# Shaping an antibody against a DUF982 protein

A tryptophan sits on a helix of the DUF982 domain-containing protein from Hyphomicrobiales, at a site that mixes hydrophobic and charged side chains. Here an antibody Fv is mutated against that surface. All structures and binding effects come from computation, and none is measured at the bench.

Target: MWFQPPVSVMTDKPGLSISISSVERAAEQLLTWQESGPKWRLAVAACLDALGGKGTPDQARAAFVDAAKECGMWLGG

Starting antibody: VH: QVQLVQSGAEVKKPGSSVKVSCKASGGSFGVLRISWVRQAPGQGLEYLGYILPNADVARYNQKFKGRVTITADKSTSTAYMELSSLRSEDTAVYYCARGVYRRDDYSDMEYWGQGTMVTVSS VL: DVVMTQSPLSLPVTLGQPASISCRSSQSINEEFLFSFLYWFQQRPGQSPRRLIYKVSNRDSGVPDRFSGSGSGTDFTLKISRVEAEDVGVYYCMQSDLTTSTFGQGTKLEIK

In silico complex, binder last:
Amino acid sequence: MWFQPPVSVMTDKPGLSISISSVERAAEQLLTWQESGPKWRLAVAACLDALGGKGTPDQARAAFVDAAKECGMWLGG
Amino acid sequence: QVQLVQSGAEVKKPGSSVKVSCKASGGSFGVLRISWVRQAPGQGLEYLGYILPNADVARYNQKFKGRVTITADKSTSTAYMELSSLRSEDTAVYYCARGVYRRDDYSDMEYWGQGTMVTVSS
Amino acid sequence: DVVMTQSPLSLPVTLGQPASISCRSSQSINEEFLFSFLYWFQQRPGQSPRRLIYKVSNRDSGVPDRFSGSGSGTDFTLKISRVEAEDVGVYYCMQSDLTTSTFGQGTKLEIK
Repeated sequence: MWFQPPVSVMTDKPGLSISISSVERAAEQLLTWQESGPKWRLAVAACLDALGGKGTPDQARAAFVDAAKECGMWLGG
Repeated sequence: QVQLVQSGAEVKKPGSSVKVSCKASGGSFGVLRISWVRQAPGQGLEYLGYILPNADVARYNQKFKGRVTITADKSTSTAYMELSSLRSEDTAVYYCARGVYRRDDYSDMEYWGQGTMVTVSS
Repeated sequence: DVVMTQSPLSLPVTLGQPASISCRSSQSINEEFLFSFLYWFQQRPGQSPRRLIYKVSNRDSGVPDRFSGSGSGTDFTLKISRVEAEDVGVYYCMQSDLTTSTFGQGTKLEIK
């Protein structure tokens, strides 16, 4: 499930970033972070809803951006 | 030491519901994936669904469409599986199993509960 | 939906001889996508399932080294180099990802 524009986020390696362009990759990234803040929980739900046909890729993307900002990992997009 | 302790055996009539508990001890409950799996007598393992307690998000095997509800209570480190509209073919041992959904420690169904026998009979 | 198919479903083996169990998935298992992995479980008579192998080839703690897992894509294998009496039971493969988990039908290993 693709979305645009891609979301750029930090990795745990300084100076390295990744570009996320799909709900599937966003969901994997969220579960790797294991943050328990309110935006993170909403993003996990939104991604899984989209993968299950209950939500849209754009809803998942927006929630993922909010989660990335919450945990300080957002770089652009 | 990680332990999953399930509630006791139940006998139910068709059309009723059953709710099985699974208390997890040892480790951090929130980072777990708690899965539910059943096994009818003499049959194989059948996946029901899971919950991520930190996210409070549950997902289900589509075969059970609307009959299974999985919840968790973080304050008691307990997960629950409720199966409604019971039929005789729902007679099975119901297991909970835990995995870890944590960075660099991800795996599934590492530890299993002792099982809960649910018998559905008229 | 992923379908996991095991072969054989019944496996009589002489003590001390090797055993091999095949597992095939209807879709390729790509470990870099949705945390999609292949697992093996053992269920001894009257017991809960026990995880033997995680992520295709990694033995869990306490699992004897006579057990090994291998494979990629759609084809996976569990091997027992020398079957012992305590190995009697049913063996299941499982594919698991972020959205669901799917078991094979099971392979009943018996000593003949």

Numbering runs sequentially along each chain. Each variant is built from and compared with the parent sequence, meaning the best design so far.

## 1. Heavy-chain Y101F and M109R, light-chain E32N and L34G

Predicted affinity is much lower with these four mutations. In the parent, heavy-chain Y101 rests against target L31, while light-chain E32 and L34 make backbone hydrogen bonds to target R25 and E28. Heavy-chain M109 has no consistent contact. The variant cannot be placed reliably, so contacts cannot identify the cause.

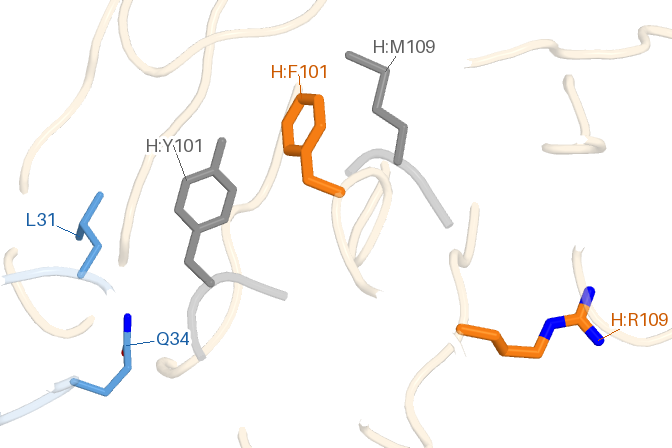
Heavy-chain Y101F and M109R are overlaid on the parent pose with target L31 and Q34, with old side chains gray, new ones orange and target residues blue. Dashes in these pictures mark polar contacts in a single prediction; some don't hold up in repeat predictions, and the text doesn't count them.

## 2. Heavy-chain N54S and A55V, light-chain E32A and F35H

This combination is predicted to diminish binding sharply. It alters both heavy-chain residues lying against target W40, plus light-chain contacts with target R25 and E28. No dependable pose emerges, and either region could be responsible.

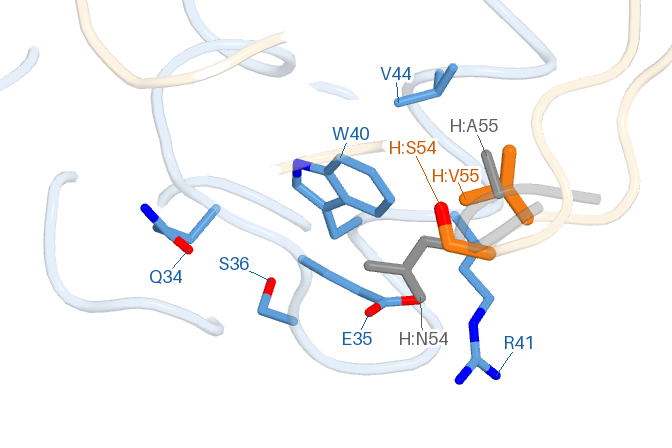
Heavy-chain A55V and N54S appear with target S36, W40, R41 and V44.

## 3. Heavy-chain D104Y

With D104Y, predicted binding is improved. The original aspartate, in CDR-H3, puts a negative charge near the negative target D12. Tyrosine makes no steady contact here, so the gain probably comes from relieving repulsion. D104Y joins the parent sequence.

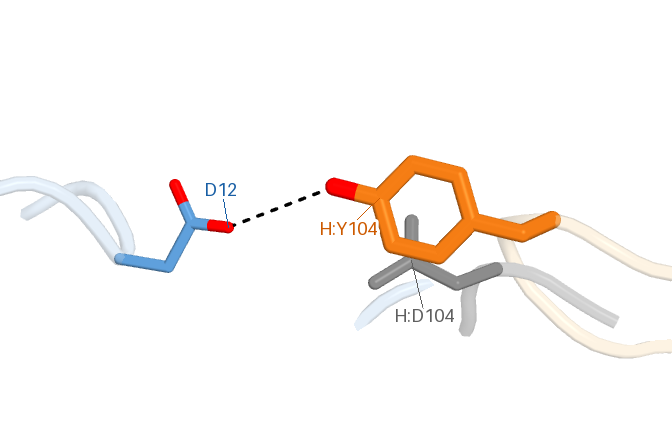
Heavy-chain D104Y is shown with target D12.

## 4. Heavy-chain V57A and R59K, light-chain F33I and F35R

The modelled interaction gets much weaker with this set, and the pose shifts. Heavy-chain A57 only grazes target L48, while heavy-chain K59 keeps the salt bridge to target D49 but loses the hydrogen bond to target A45's backbone. Light-chain I33 scarcely reaches target E24. Light-chain R35 pairs with target E28, but leaves target L31 and approaches the positive target R25. Lost packing and repulsion may outweigh the new salt bridge.

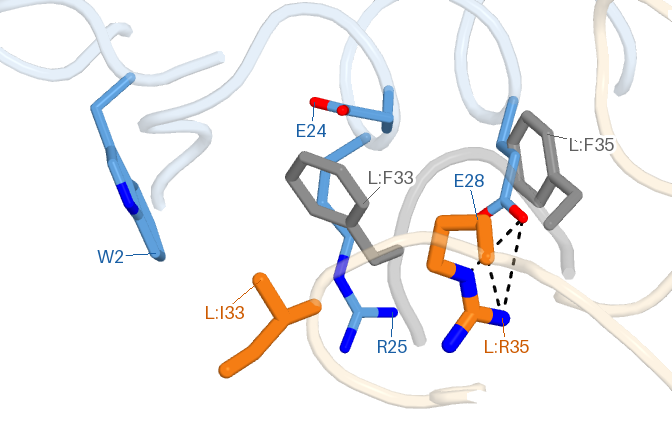
Light-chain F35R and F33I appear with target W2, E24, R25 and E28, with the parent overlaid on the new pose.

## 5. Heavy-chain L52I

Predicted affinity is lower with L52I. In CDR-H2, leucine brushes target L31 and V44, whereas isoleucine settles against L31. Meanwhile, heavy-chain Y101 moves from target L31 to T32, and heavy-chain R102 and R103 lose packing contacts. In this parent, the closer local fit may come at CDR-H3's expense.

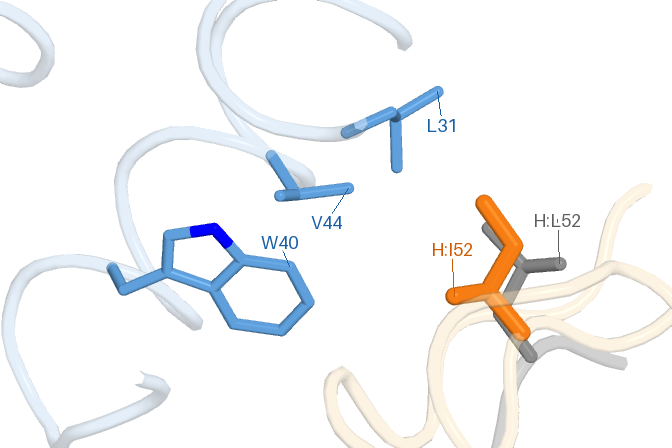
Heavy-chain L52I is drawn with target L31, W40 and V44.

## 6. Heavy-chain R103K

R103K leaves predicted binding essentially unchanged. Like arginine, lysine forms a salt bridge with target D12 and lies against target T32, suggesting that either long, positive side chain serves. The parent keeps arginine.

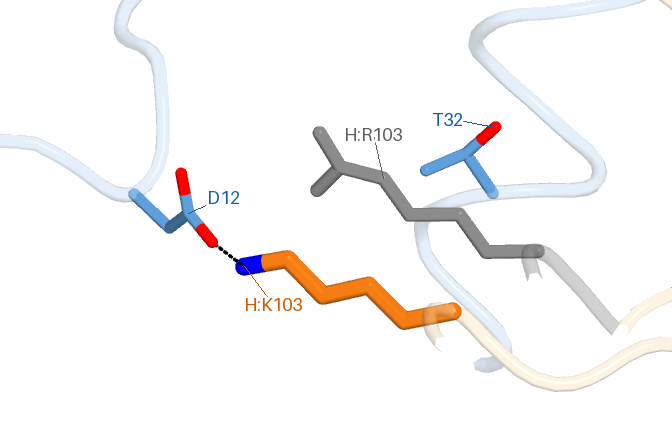
Heavy-chain R103K is shown with target D12 and T32.

## 7. Heavy-chain R103S

The R103S variant is less likely to bind, by the model. Short, neutral serine loses both the bridge to target D12 and the packing against target T32. New contacts elsewhere, including a salt bridge from light-chain E32 to target R25, apparently cannot compensate. Together with the lysine result, this suggests that charge, reach or both matter here.

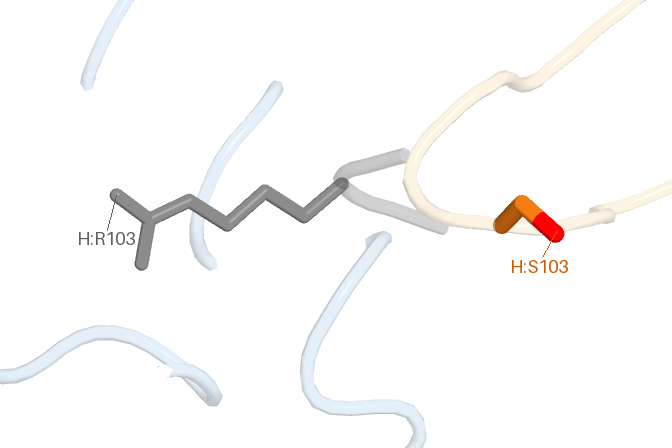
Heavy-chain R103S is shown with the parent overlaid on the new pose and no target residue near enough to draw.

## 8. Heavy-chain A55W

A55W is predicted to diminish binding greatly. Alanine's methyl group fits against target W40 and V44, and the tryptophan variant has no reliable pose. The large ring probably lacks room, however well its hydrophobic character matches the patch.

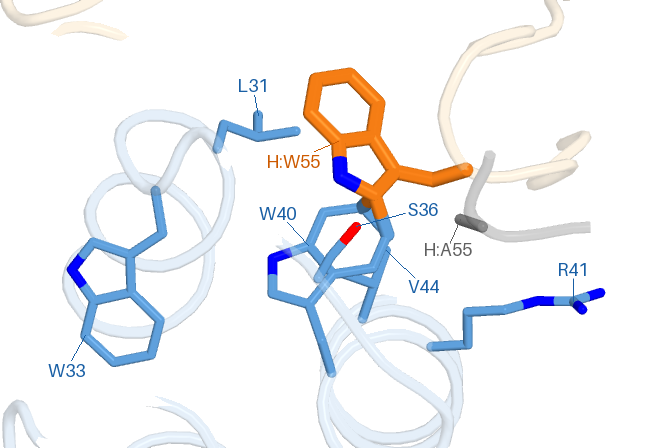
Heavy-chain A55W appears with target residues including W33, W40 and V44.

## 9. Heavy-chain Y50M, N54L, Y101M and Y104V

Predicted binding is greatly reduced by these mutations. On the heavy chain, position 50 loses a faint contact with target L48, position 54 loosens from target S36 and W40, and position 101 loosens from target L31 and loses its backbone hydrogen bond to target Q34. Position 104 has no steady contact either way. Several small losses may add up.

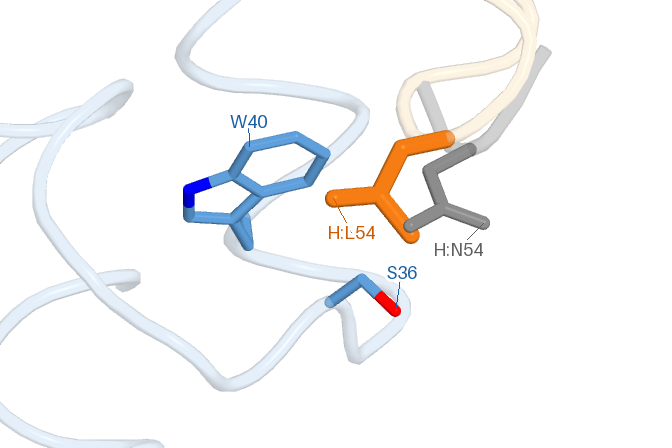
Heavy-chain N54L is drawn with target S36 and W40.

## 10. Heavy-chain R59L, light-chain L34W, F35Y and L98M

This variant is far less likely to bind, by the model. Leucine cannot reproduce heavy-chain R59's salt bridge to target D49, and light-chain positions 34 and 35 grow bulkier beside target E28. Light-chain L98 only skims the target in the parent. Without a trustworthy pose, lost charge and crowding remain guesses.

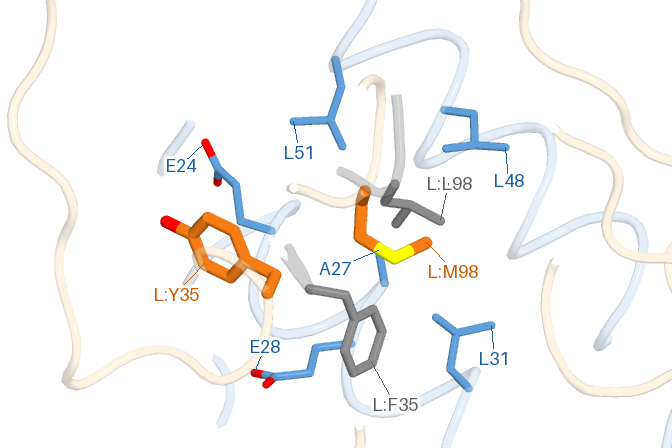
Light-chain L98M and F35Y appear with target residues including E28, L31, L48 and L51.

## 11. Heavy-chain F29R, light-chain F33Y

This pair is predicted to boost binding. In CDR-L1, Y33 keeps the ring against target E24 and adds a hydrogen bond to it, plausibly through its hydroxyl. Heavy-chain position 29 has no steady contact before or after, but nearby heavy-chain V31 now meets target W40. Either mutation could contribute, and both are carried forward.

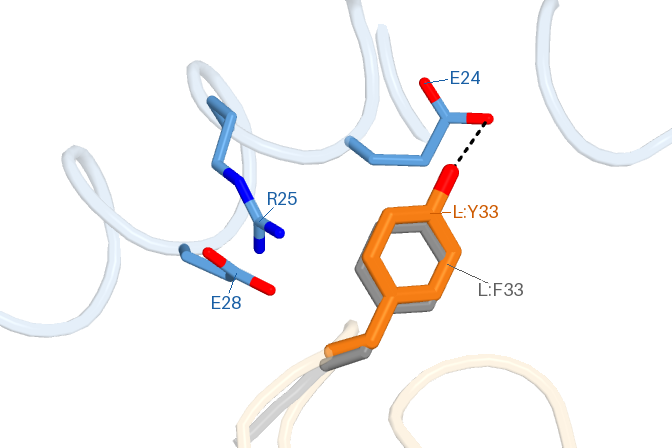
Light-chain F33Y is shown with target E24, R25 and E28.

## 12. Heavy-chain L52I and A55P

With L52I and A55P, the modelled interaction gets far weaker. Isoleucine just brushes target L48. Proline retains target W40 and V44 and adds R41, but heavy-chain N54 loses target W40 and heavy-chain R59 loses its salt bridge. Proline's constrained backbone may distort CDR-H2.

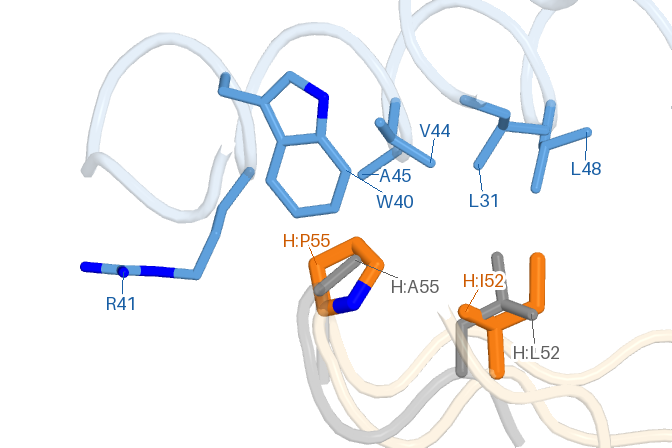
Heavy-chain A55P and L52I appear with target residues including W40, R41, V44 and L48.

## 13. Heavy-chain V57I and Y104G, light-chain Y33F and D97N

Predicted affinity is lower for this combination. Heavy-chain I57 adds contact with target V44, and light-chain position 97 still makes no steady contact. However, heavy-chain Y104's hydrogen bond to target D12, present in this parent, disappears, as does light-chain Y33's bond to target E24. Those losses may outweigh the extra packing.

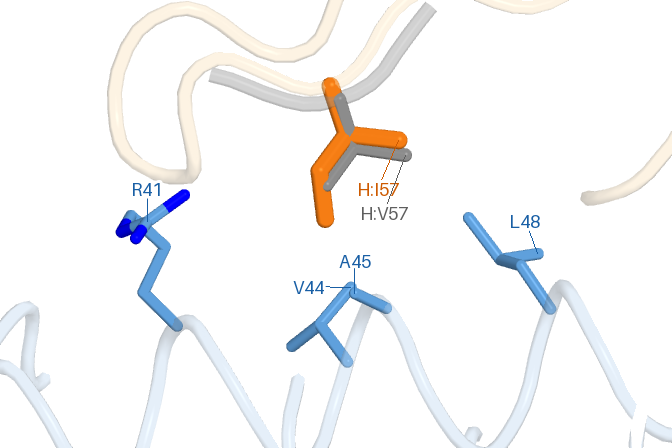
Heavy-chain V57I is drawn with target R41, V44, A45 and L48.

## 14. Heavy-chain L52I

On the current parent, L52I leaves predicted binding about the same. Isoleucine keeps leucine's glancing contacts with target L31 and V44 and adds one with L48, while light-chain Y33 loses its hydrogen bond and light-chain L98 leaves target L48. The mutation is not kept. Compared with variant 5, this shows that sequence context matters. It also points to proline, alone or in combination, as variant 12's problem.

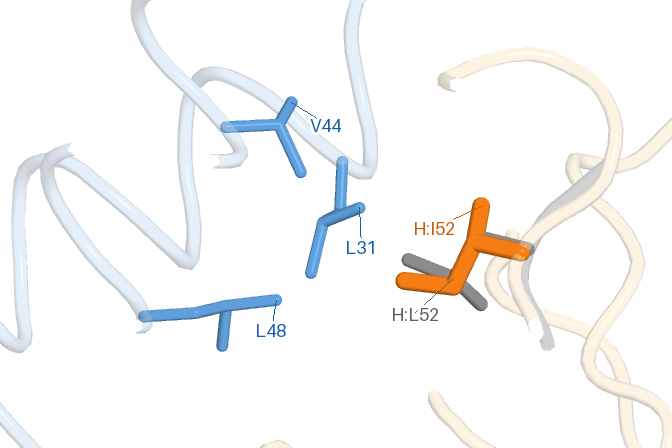
Heavy-chain L52I is shown with target L31, V44 and L48.

## 15. Heavy-chain L52I and Y101F, light-chain E32G and F37S

The modelled interaction gets stronger with these four, and all are kept. Their own contacts explain little: heavy-chain I52 touches lightly, heavy-chain F101 stays against target L31, light-chain G32 retains the backbone hydrogen bond to target R25, and light-chain S37 has no steady contact. Elsewhere, heavy-chain R103 gains packing and a hydrogen bond with target T32, light-chain L34 shifts its packing from target E24 to E28, and light-chain Y33 loses its hydrogen bond. The benefit may be indirect.

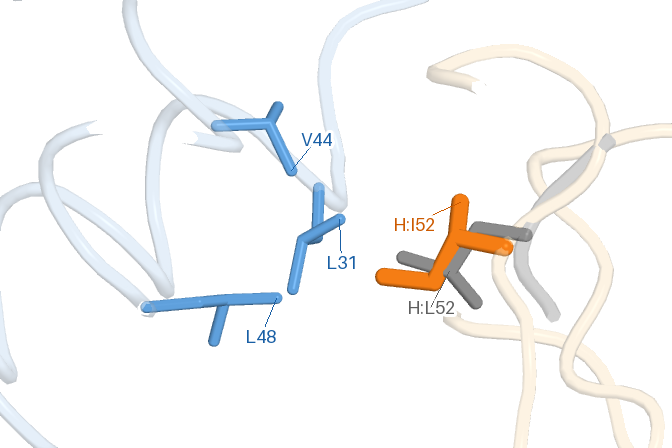
Heavy-chain L52I appears with target L31, V44 and L48.

## What this target wants from a binder

Variant 15 is the best design, with a confidently modelled interface and much higher predicted affinity than the start. It carries heavy-chain F29R, L52I, Y101F and D104Y, and light-chain E32G, F33Y and F37S.

Final antibody: VH: QVQLVQSGAEVKKPGSSVKVSCKASGGSRGVLRISWVRQAPGQGLEYLGYIIPNADVARYNQKFKGRVTITADKSTSTAYMELSSLRSEDTAVYYCARGVFRRYDYSDMEYWGQGTMVTVSS VL: DVVMTQSPLSLPVTLGQPASISCRSSQSINEGYLFSSLYWFQQRPGQSPRRLIYKVSNRDSGVPDRFSGSGSGTDFTLKISRVEAEDVGVYYCMQSDLTTSTFGQGTKLEIK

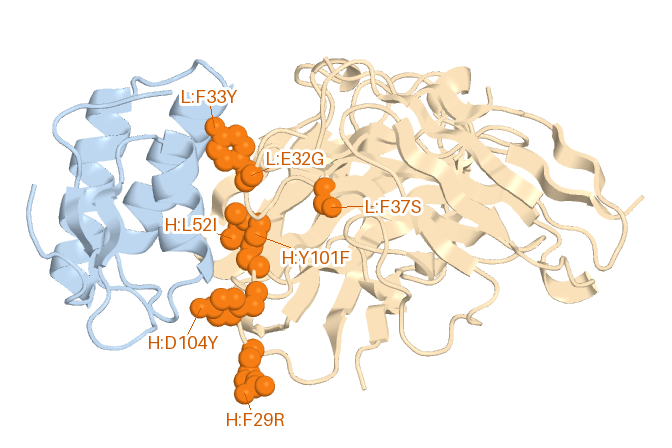
The final complex shows the target in pale blue and the antibody in pale orange, with side chains that differ from the start as orange spheres.

Along target W40, V44, A45 and L48, the predictions favor keeping heavy-chain N54, small A55, hydrophobic V57 and long R59. Around target L31 they favor hydrophobic side chains: heavy-chain V31 and F101, and light-chain F35 and L98. Of these, only position 55 is tested alone.

Near target D12 and T32, they favor a long, positive residue at heavy-chain 103 and neutral tyrosine at 104. In the final model, the arginine hydrogen-bonds to T32 and the tyrosine to target D12 and K13. Target E24 and R25 take the ring of light-chain Y33, while light-chain positions 32 and 34 make backbone hydrogen bonds to target R25 and E28.

On the heavy chain, the predictions argue against negative charge at 104, a short neutral residue at 103, and great bulk or proline at 55. Every variant replacing heavy-chain N54, heavy-chain R59 or light-chain F35 also has far lower predicted affinity, although always alongside other mutations.